Biochemist: The target is a DUF503 domain-containing protein from a Marinimicrobia bacterium.

Target sequence: MTIGFLKLDIYLPGASSMKDKRSVVNSIKSRVRNKYNVSIAETEPNNYWGKVSLGIATINDSYSVVSNTLADIEKFIETNFSVVIMGRTVEYL

Starting binder: EEEEEGEGGEYRRLSDPEFFEILDEMPRKMRLTNPEERAAFAAMVRVLYRFRGMNVSDEDFEEGLRELTRRFPKYAREFREAFRKYKEVARRPQ

The predicted pose of the binder on its target:
Amino acid sequence: MTIGFLKLDIYLPGASSMKDKRSVVNSIKSRVRNKYNVSIAETEPNNYWGKVSLGIATINDSYSVVSNTLADIEKFIETNFSVVIMGRTVEYL
Amino acid sequence: EEEEEGEGGEYRRLSDPEFFEILDEMPRKMRLTNPEERAAFAAMVRVLYRFRGMNVSDEDFEEGLRELTRRFPKYAREFREAFRKYKEVARRPQ
């Protein structure tokens, strides 16, 4: 059994207000939850609309399934949203 | 001649406010106008974001600038300006 946690630091170059940030973040969360069996949430609150940190967690009995799912999600976000993934960390339990 | 990564800490780590102030001052002409500009900007941001979390040497900056310029030669001036501004903010005071 493997639990995977992916943290993504994301820059939102097109955002110019907290409303813009909320719209993009809600869309990312909704689309990721609809496509993948994961939990996703904002992990580090901040008052800057140009950055969001997202935490993504999933569990499977296969390490490869967990690892591939998290990698797929990272790619999905990068290709389907006008955002820049600046940094990432991953942990397995 | 001995050059180590983080060479005595000449260029310090940056906080989020410091880092994003640099990004927000970047030329608008590099953002959101076409795919090549987006790719160049994204590549630059990833390099600078990595630098913000480490003690960076002049060699690190030159290597990063060389790679960005090789991939996106049209934006070399913008990369140099961004790197110069970053270095100005990250340089330790006397």

Structural biologist: All structures and binding changes here are computed predictions, not measurements.

Biochemist: Should Phe19Asn go into the baseline, our best design so far?

Structural biologist: No; it is predicted to undermine binding. Phe19, in the binder's first helix, grazes target Met86, while asparagine makes no steady contact. Binder Tyr49 gains a hydrogen bond to target Lys51 but leaves target Gly87, and binder Arg52 ends up near that lysine, a possible repulsion.

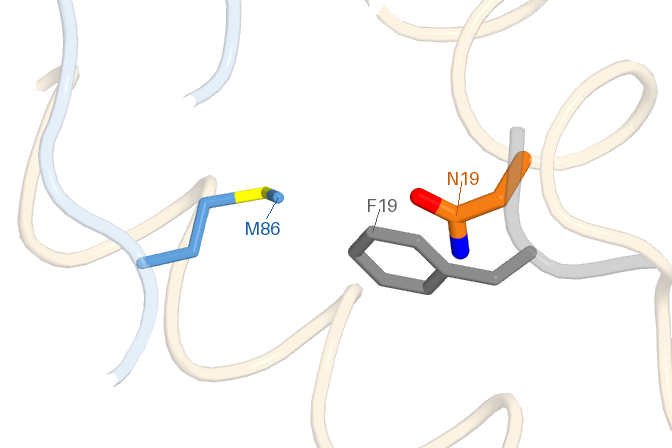
Phe19Asn near target Met86, with the old side chain gray, the new one orange and target residues blue. The close-ups each come from a single predicted structure, whose polar contacts are dashed; only those that persist from model to model count as bonds in the text.

Biochemist: Up, down or flat: binding after Asp24His + Arg52Tyr?

Structural biologist: Flat in the prediction, so the baseline stays. His24 trades aspartate's hydrogen bond and packing with target Tyr48 for a backbone hydrogen bond to target Tyr11. Position 52 loses only a marginal contact with target Asp9. Gains and losses elsewhere may cancel.

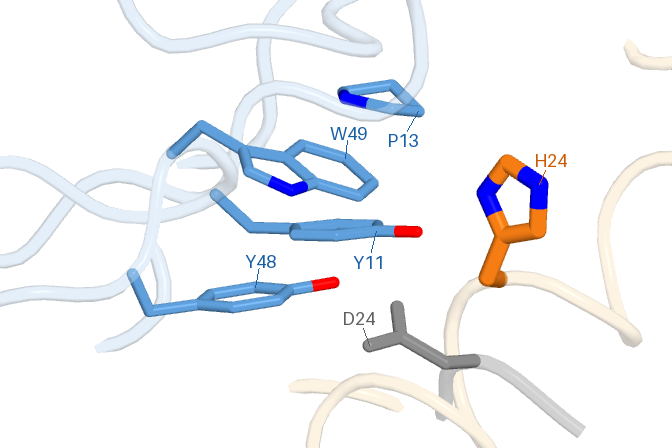
Asp24His with target Tyr11, Pro13, Tyr48 and Trp49.

Biochemist: True or false: Leu32Met + Arg38His + Arg46Leu + Arg52Glu binds less tightly than the baseline.

Structural biologist: True; predicted binding falls sharply, and the binder cannot be placed reliably. Loop residue Leu32 normally rests on target Pro13, and Arg46, in the second helix, forms a salt bridge with target Glu78. Removing three arginines near the interface may be costly, but no substitution is isolated.

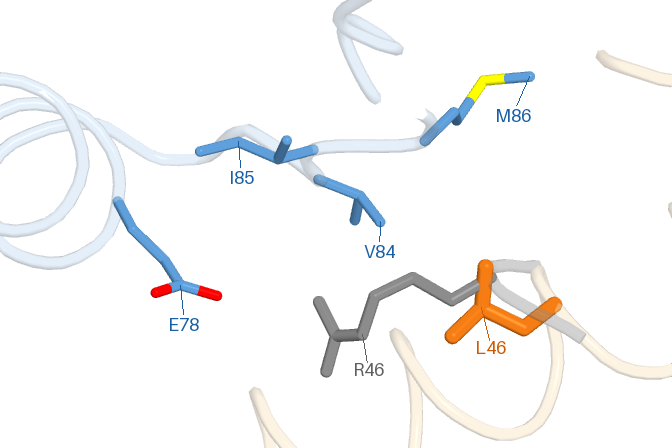
Arg46Leu with target Glu78, Val84, Ile85 and Met86.

Biochemist: Does the binder attach better after Asp16Leu + Leu23Ile + Leu32Arg + Phe41Leu?

Structural biologist: No, it is expected to attach less well. Leu16 lies against target Lys51 without aspartate's salt bridge, and Ile23 still meets target Tyr11. Arg32 loses target Pro13, and Leu41 loses both Tyr11 and Pro13. Uncovering those two target rings plausibly explains the drop.

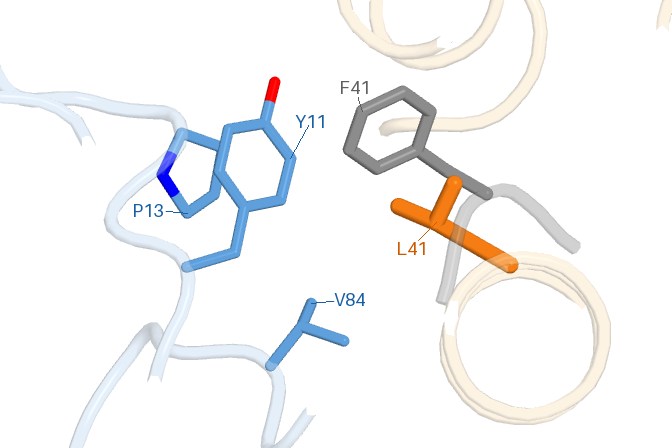
Phe41Leu with target Tyr11, Pro13 and Val84.

Biochemist: With Asp16Glu + Leu23Met, is binding tightened or loosened?

Structural biologist: Neither, by the look of the model. Glu16 preserves the salt bridge to target Lys51, and Met23 the hydrophobic contact with target Tyr11. Binder Tyr49 lets go of target Asp9 and Gly87 at no evident net cost.

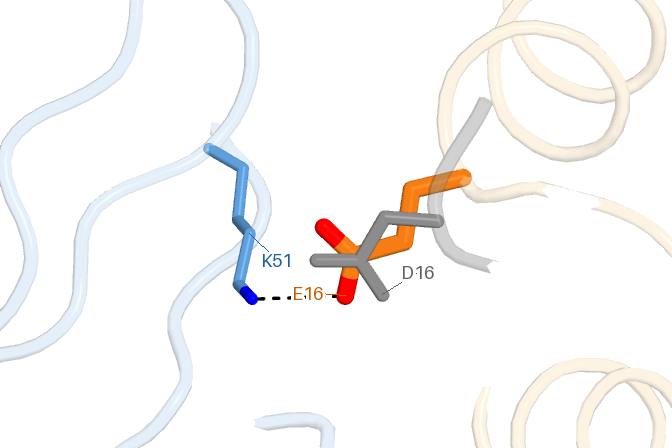
Asp16Glu beside target Lys51.

Biochemist: Claim: Asp16Ile and the baseline bind about equally. True or false?

Structural biologist: True, as predicted binding goes. Isoleucine replaces the salt bridge with packing against target Lys51, whose long side chain is partly hydrophobic, and binder Phe19 settles onto target Met86. The charge at 16 therefore seems dispensable.

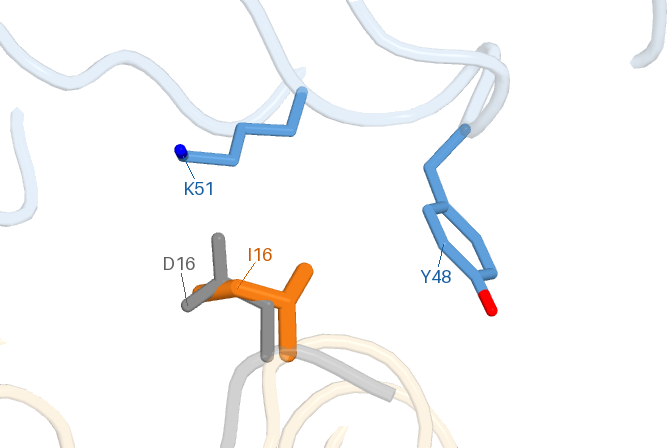
Asp16Ile with target Tyr48 and Lys51.

Biochemist: Should Val45Lys + Arg46Asn be carried forward?

Structural biologist: No; predicted binding is far weaker, with no dependable docking position. Val45 normally nestles among target Tyr11, Val84 and Met86, where a charged lysine would probably be unwelcome. Asn46 also cannot form the salt bridge to target Glu78. Either could be responsible.

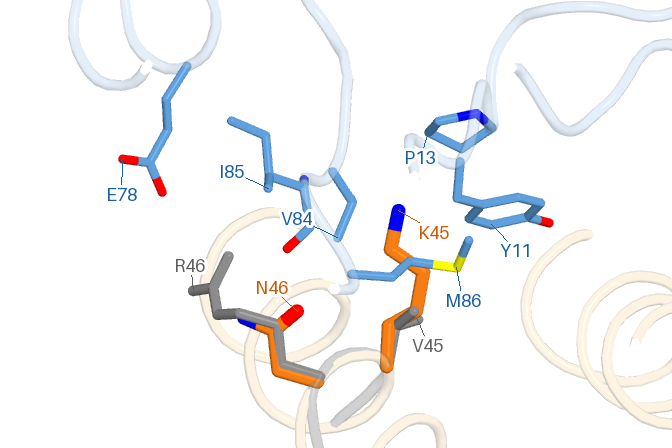
Val45Lys + Arg46Asn laid onto the baseline's pose, with target Tyr11, Pro13, Glu78, Val84, Ile85 and Met86.

Biochemist: Is binding up, down or flat after Phe20Asn + Val45Ser?

Structural biologist: Predicted to be flat. Phe20 contacts target Tyr11, Tyr48, Lys51 and Met86; asparagine instead hydrogen-bonds to Tyr48 and Lys51. Ser45 only skims valine's hydrophobic patch, but binder Phe19 and Arg46 now cover target Met86. These new contacts may make up for the lost packing.

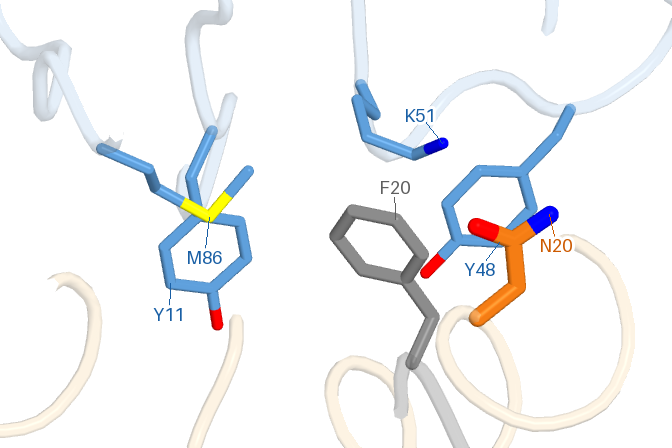
Phe20Asn with target Tyr11, Tyr48, Lys51 and Met86.

Biochemist: True or false: Phe20Trp binds less tightly than the baseline.

Structural biologist: True, according to the prediction. Tryptophan keeps phenylalanine's contacts except for target Tyr11, and binder Asp24 loses its hydrogen bond to target Tyr48. The larger ring perhaps fits this space poorly.

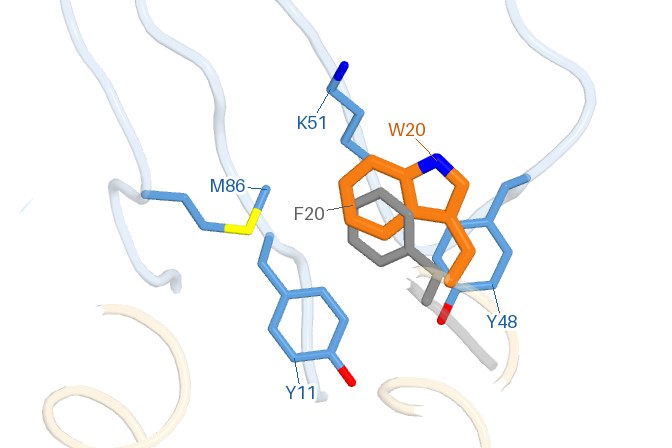
Phe20Trp with target Tyr11, Tyr48, Lys51 and Met86.

Biochemist: Does Glu5Ala + Asp16Glu + Asp24Ser + Pro35Ala improve attachment?

Structural biologist: No, modelled attachment is weaker. Positions 5 and 35 have no steady target contact, and Glu16 retains the salt bridge to target Lys51. Ser24 is a plausible culprit: it gives up target Tyr48 and, unlike histidine earlier, finds no replacement partner.

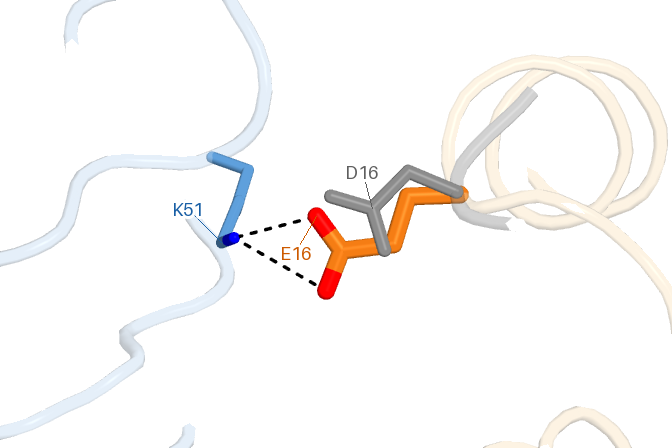
Asp16Glu next to target Lys51.

Biochemist: Does Asp16Glu + Leu23Phe tighten or loosen binding?

Structural biologist: Seemingly neither, in the model. Glu16 pairs with target Lys51, Phe23 takes leucine's place against target Tyr11, and binder Tyr49 again slips off target Asp9 and Gly87. Position 23 appears to tolerate different hydrophobic shapes.

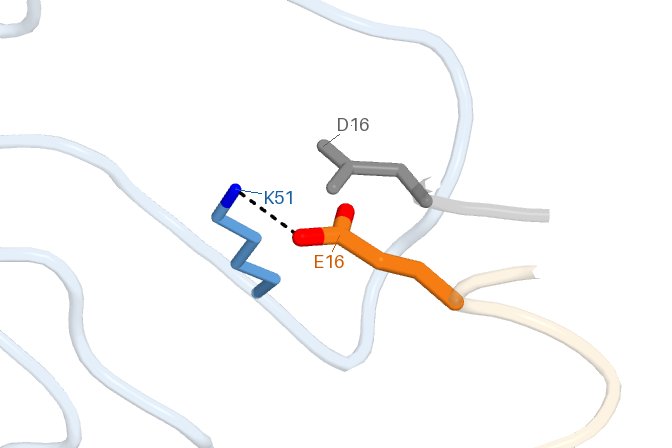
Asp16Glu and target Lys51.

Biochemist: Claim: Asn34Thr and the baseline bind about equally. True or false?

Structural biologist: False; it is predicted to bind better and becomes the baseline. Neither side chain at this loop position steadily touches the target, so contacts don't explain the gain. Threonine might steady the start of the second helix.

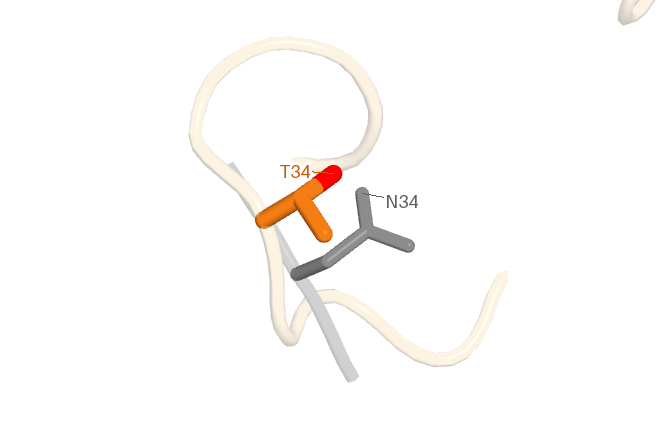
Asn34Thr, with no target residue close enough to be drawn.

Biochemist: Should the binder take up Tyr11Leu + Pro27Ala?

Structural biologist: Yes; the pair boosts predicted binding and joins the baseline. The binder's own position 11 lies in a loop with no steady target contact. Ala27 actually touches target Tyr11 and Pro13 less than proline does. Removing proline could relax the first helix, but that is a guess.

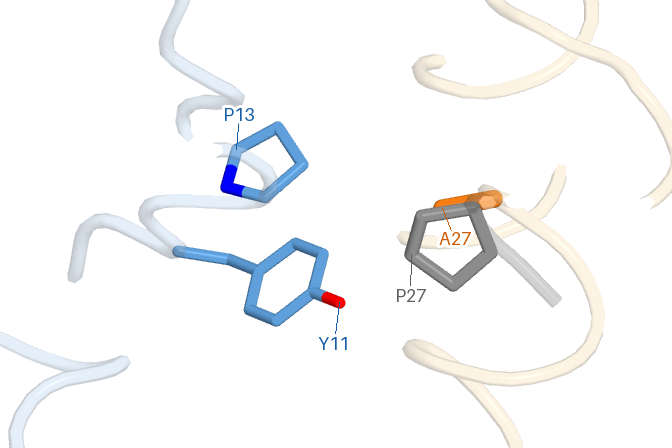
Pro27Ala with target Tyr11 and Pro13.

Biochemist: Up, down or flat after Asp16Ala?

Structural biologist: Down in the prediction. In this baseline, Asp16 only brushes target Lys51. Alanine contacts target Tyr48 instead, while binder Asp24 loses its hydrogen bond to that tyrosine and binder Ala42 leaves target Val84. Since isoleucine was tolerated earlier, lost bulk may matter more than lost charge.

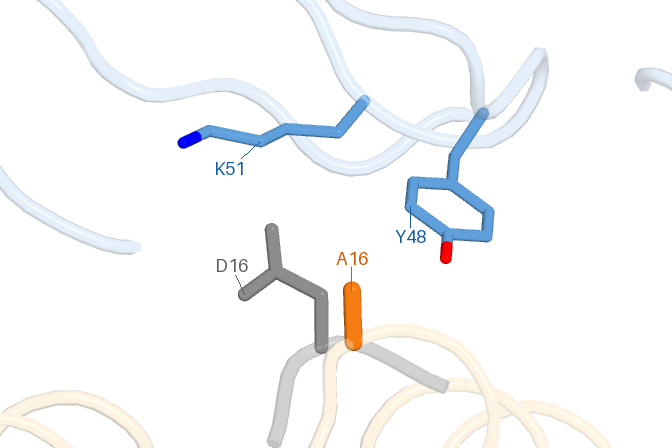
Asp16Ala with target Tyr48 and Lys51.

Biochemist: True or false: Asp16Glu + Glu21Ala + Ser57Arg + Glu78Asp binds less tightly than the baseline.

Structural biologist: False; it is predicted to bind more tightly, and all four are kept. The longer Glu16 restores the salt bridge to target Lys51, and binder Leu23 gains a backbone hydrogen bond to target Tyr11. Binder positions 21, 57 and 78 make no steady target contact. Glu16 cannot take sole credit, since earlier combinations containing it brought no gain.

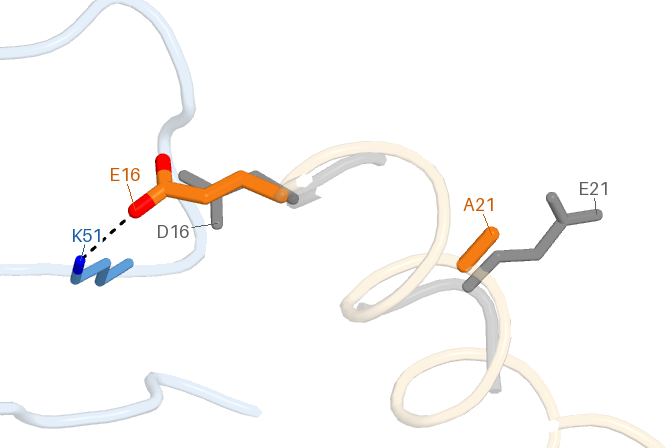
Asp16Glu + Glu21Ala, with target Lys51.

Biochemist: Does the binder attach better after Ile22Leu?

Structural biologist: No, it is expected to attach less well. Neither residue steadily contacts the target, but neighboring Leu23 loses its backbone hydrogen bond to target Tyr11. A small shift of the first helix could be the cause.

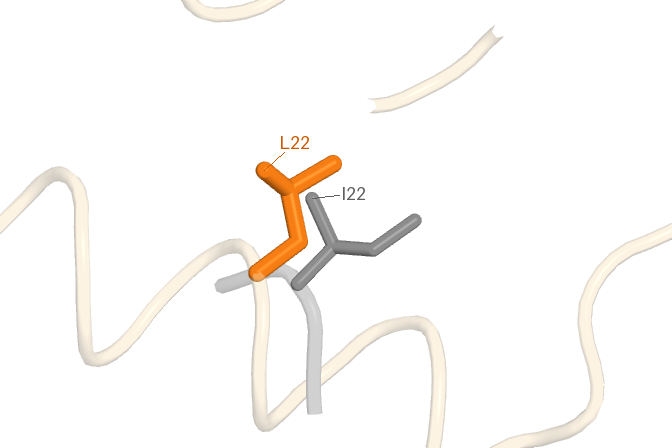
Ile22Leu, with no target residue near enough to be shown.

Biochemist: With Phe19Trp + Leu23Lys + Asp24Leu + Arg46Ile, is binding tightened or loosened?

Structural biologist: Greatly loosened in the prediction, with no trustworthy complex. Trp19 adds bulk near target Met86, Lys23 brings charge to a hydrophobic contact, and Leu24's side chain cannot hydrogen-bond to target Tyr11 or Tyr48. Ile46 cannot reproduce arginine's bonds to target Glu78 and the Ile85 backbone. The blame cannot be divided.

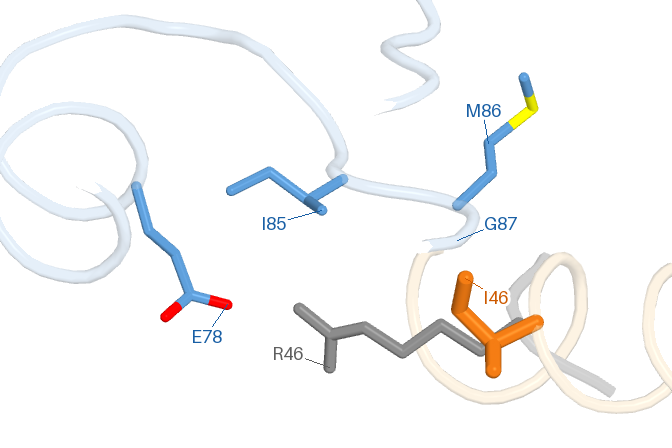
Arg46Ile laid onto the baseline's pose, with target Glu78, Ile85, Met86 and Gly87.

Biochemist: Which design is best overall?

Structural biologist: The one carrying Tyr11Leu + Asp16Glu + Glu21Ala + Pro27Ala + Asn34Thr + Ser57Arg + Glu78Asp. It is predicted to bind far better than the start, with a confidently modelled interface.

Final binder: EEEEEGEGGELRRLSEPEFFAILDEMARKMRLTTPEERAAFAAMVRVLYRFRGMNVRDEDFEEGLRELTRRFPKYARDFREAFRKYKEVARRPQ

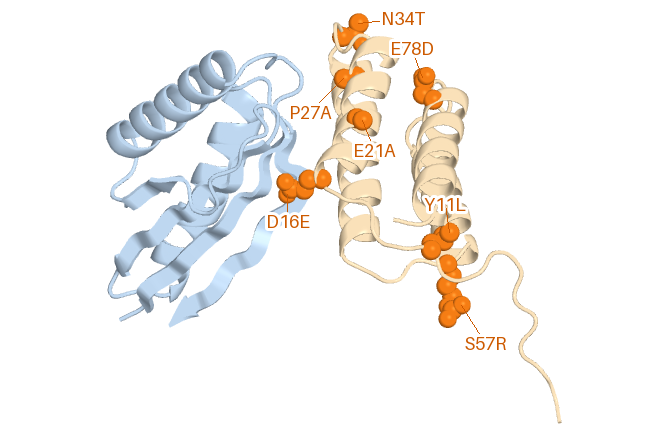
The final complex, with the target pale blue, the binder pale orange and side chains that differ from the start as orange spheres.

Biochemist: What does this target want from a binder?

Structural biologist: The predictions favor hydrophobic cover for target Tyr11, Pro13, Val84 and Met86, supplied by binder Phe20, Leu23, Leu32, Phe41, Ala42 and Val45, although a small polar pair at 20 and 45 is tolerated. Around that patch they favor complementary polar groups: binder Glu16 for target Lys51, Asp24 for target Tyr11 and Tyr48, Tyr49 for target Asp9, and Arg46 for target Glu78. Every variant lacking Arg46 loses its predicted docking, though none changes it alone.

They disfavor Asn19, Trp20, Ala16 and Leu22 in the binder and, less certainly, positive charges at 23, 32 or 45. Positions outside the interface deserve attention too, since most retained substitutions, including Thr34, make no steady contact with the target.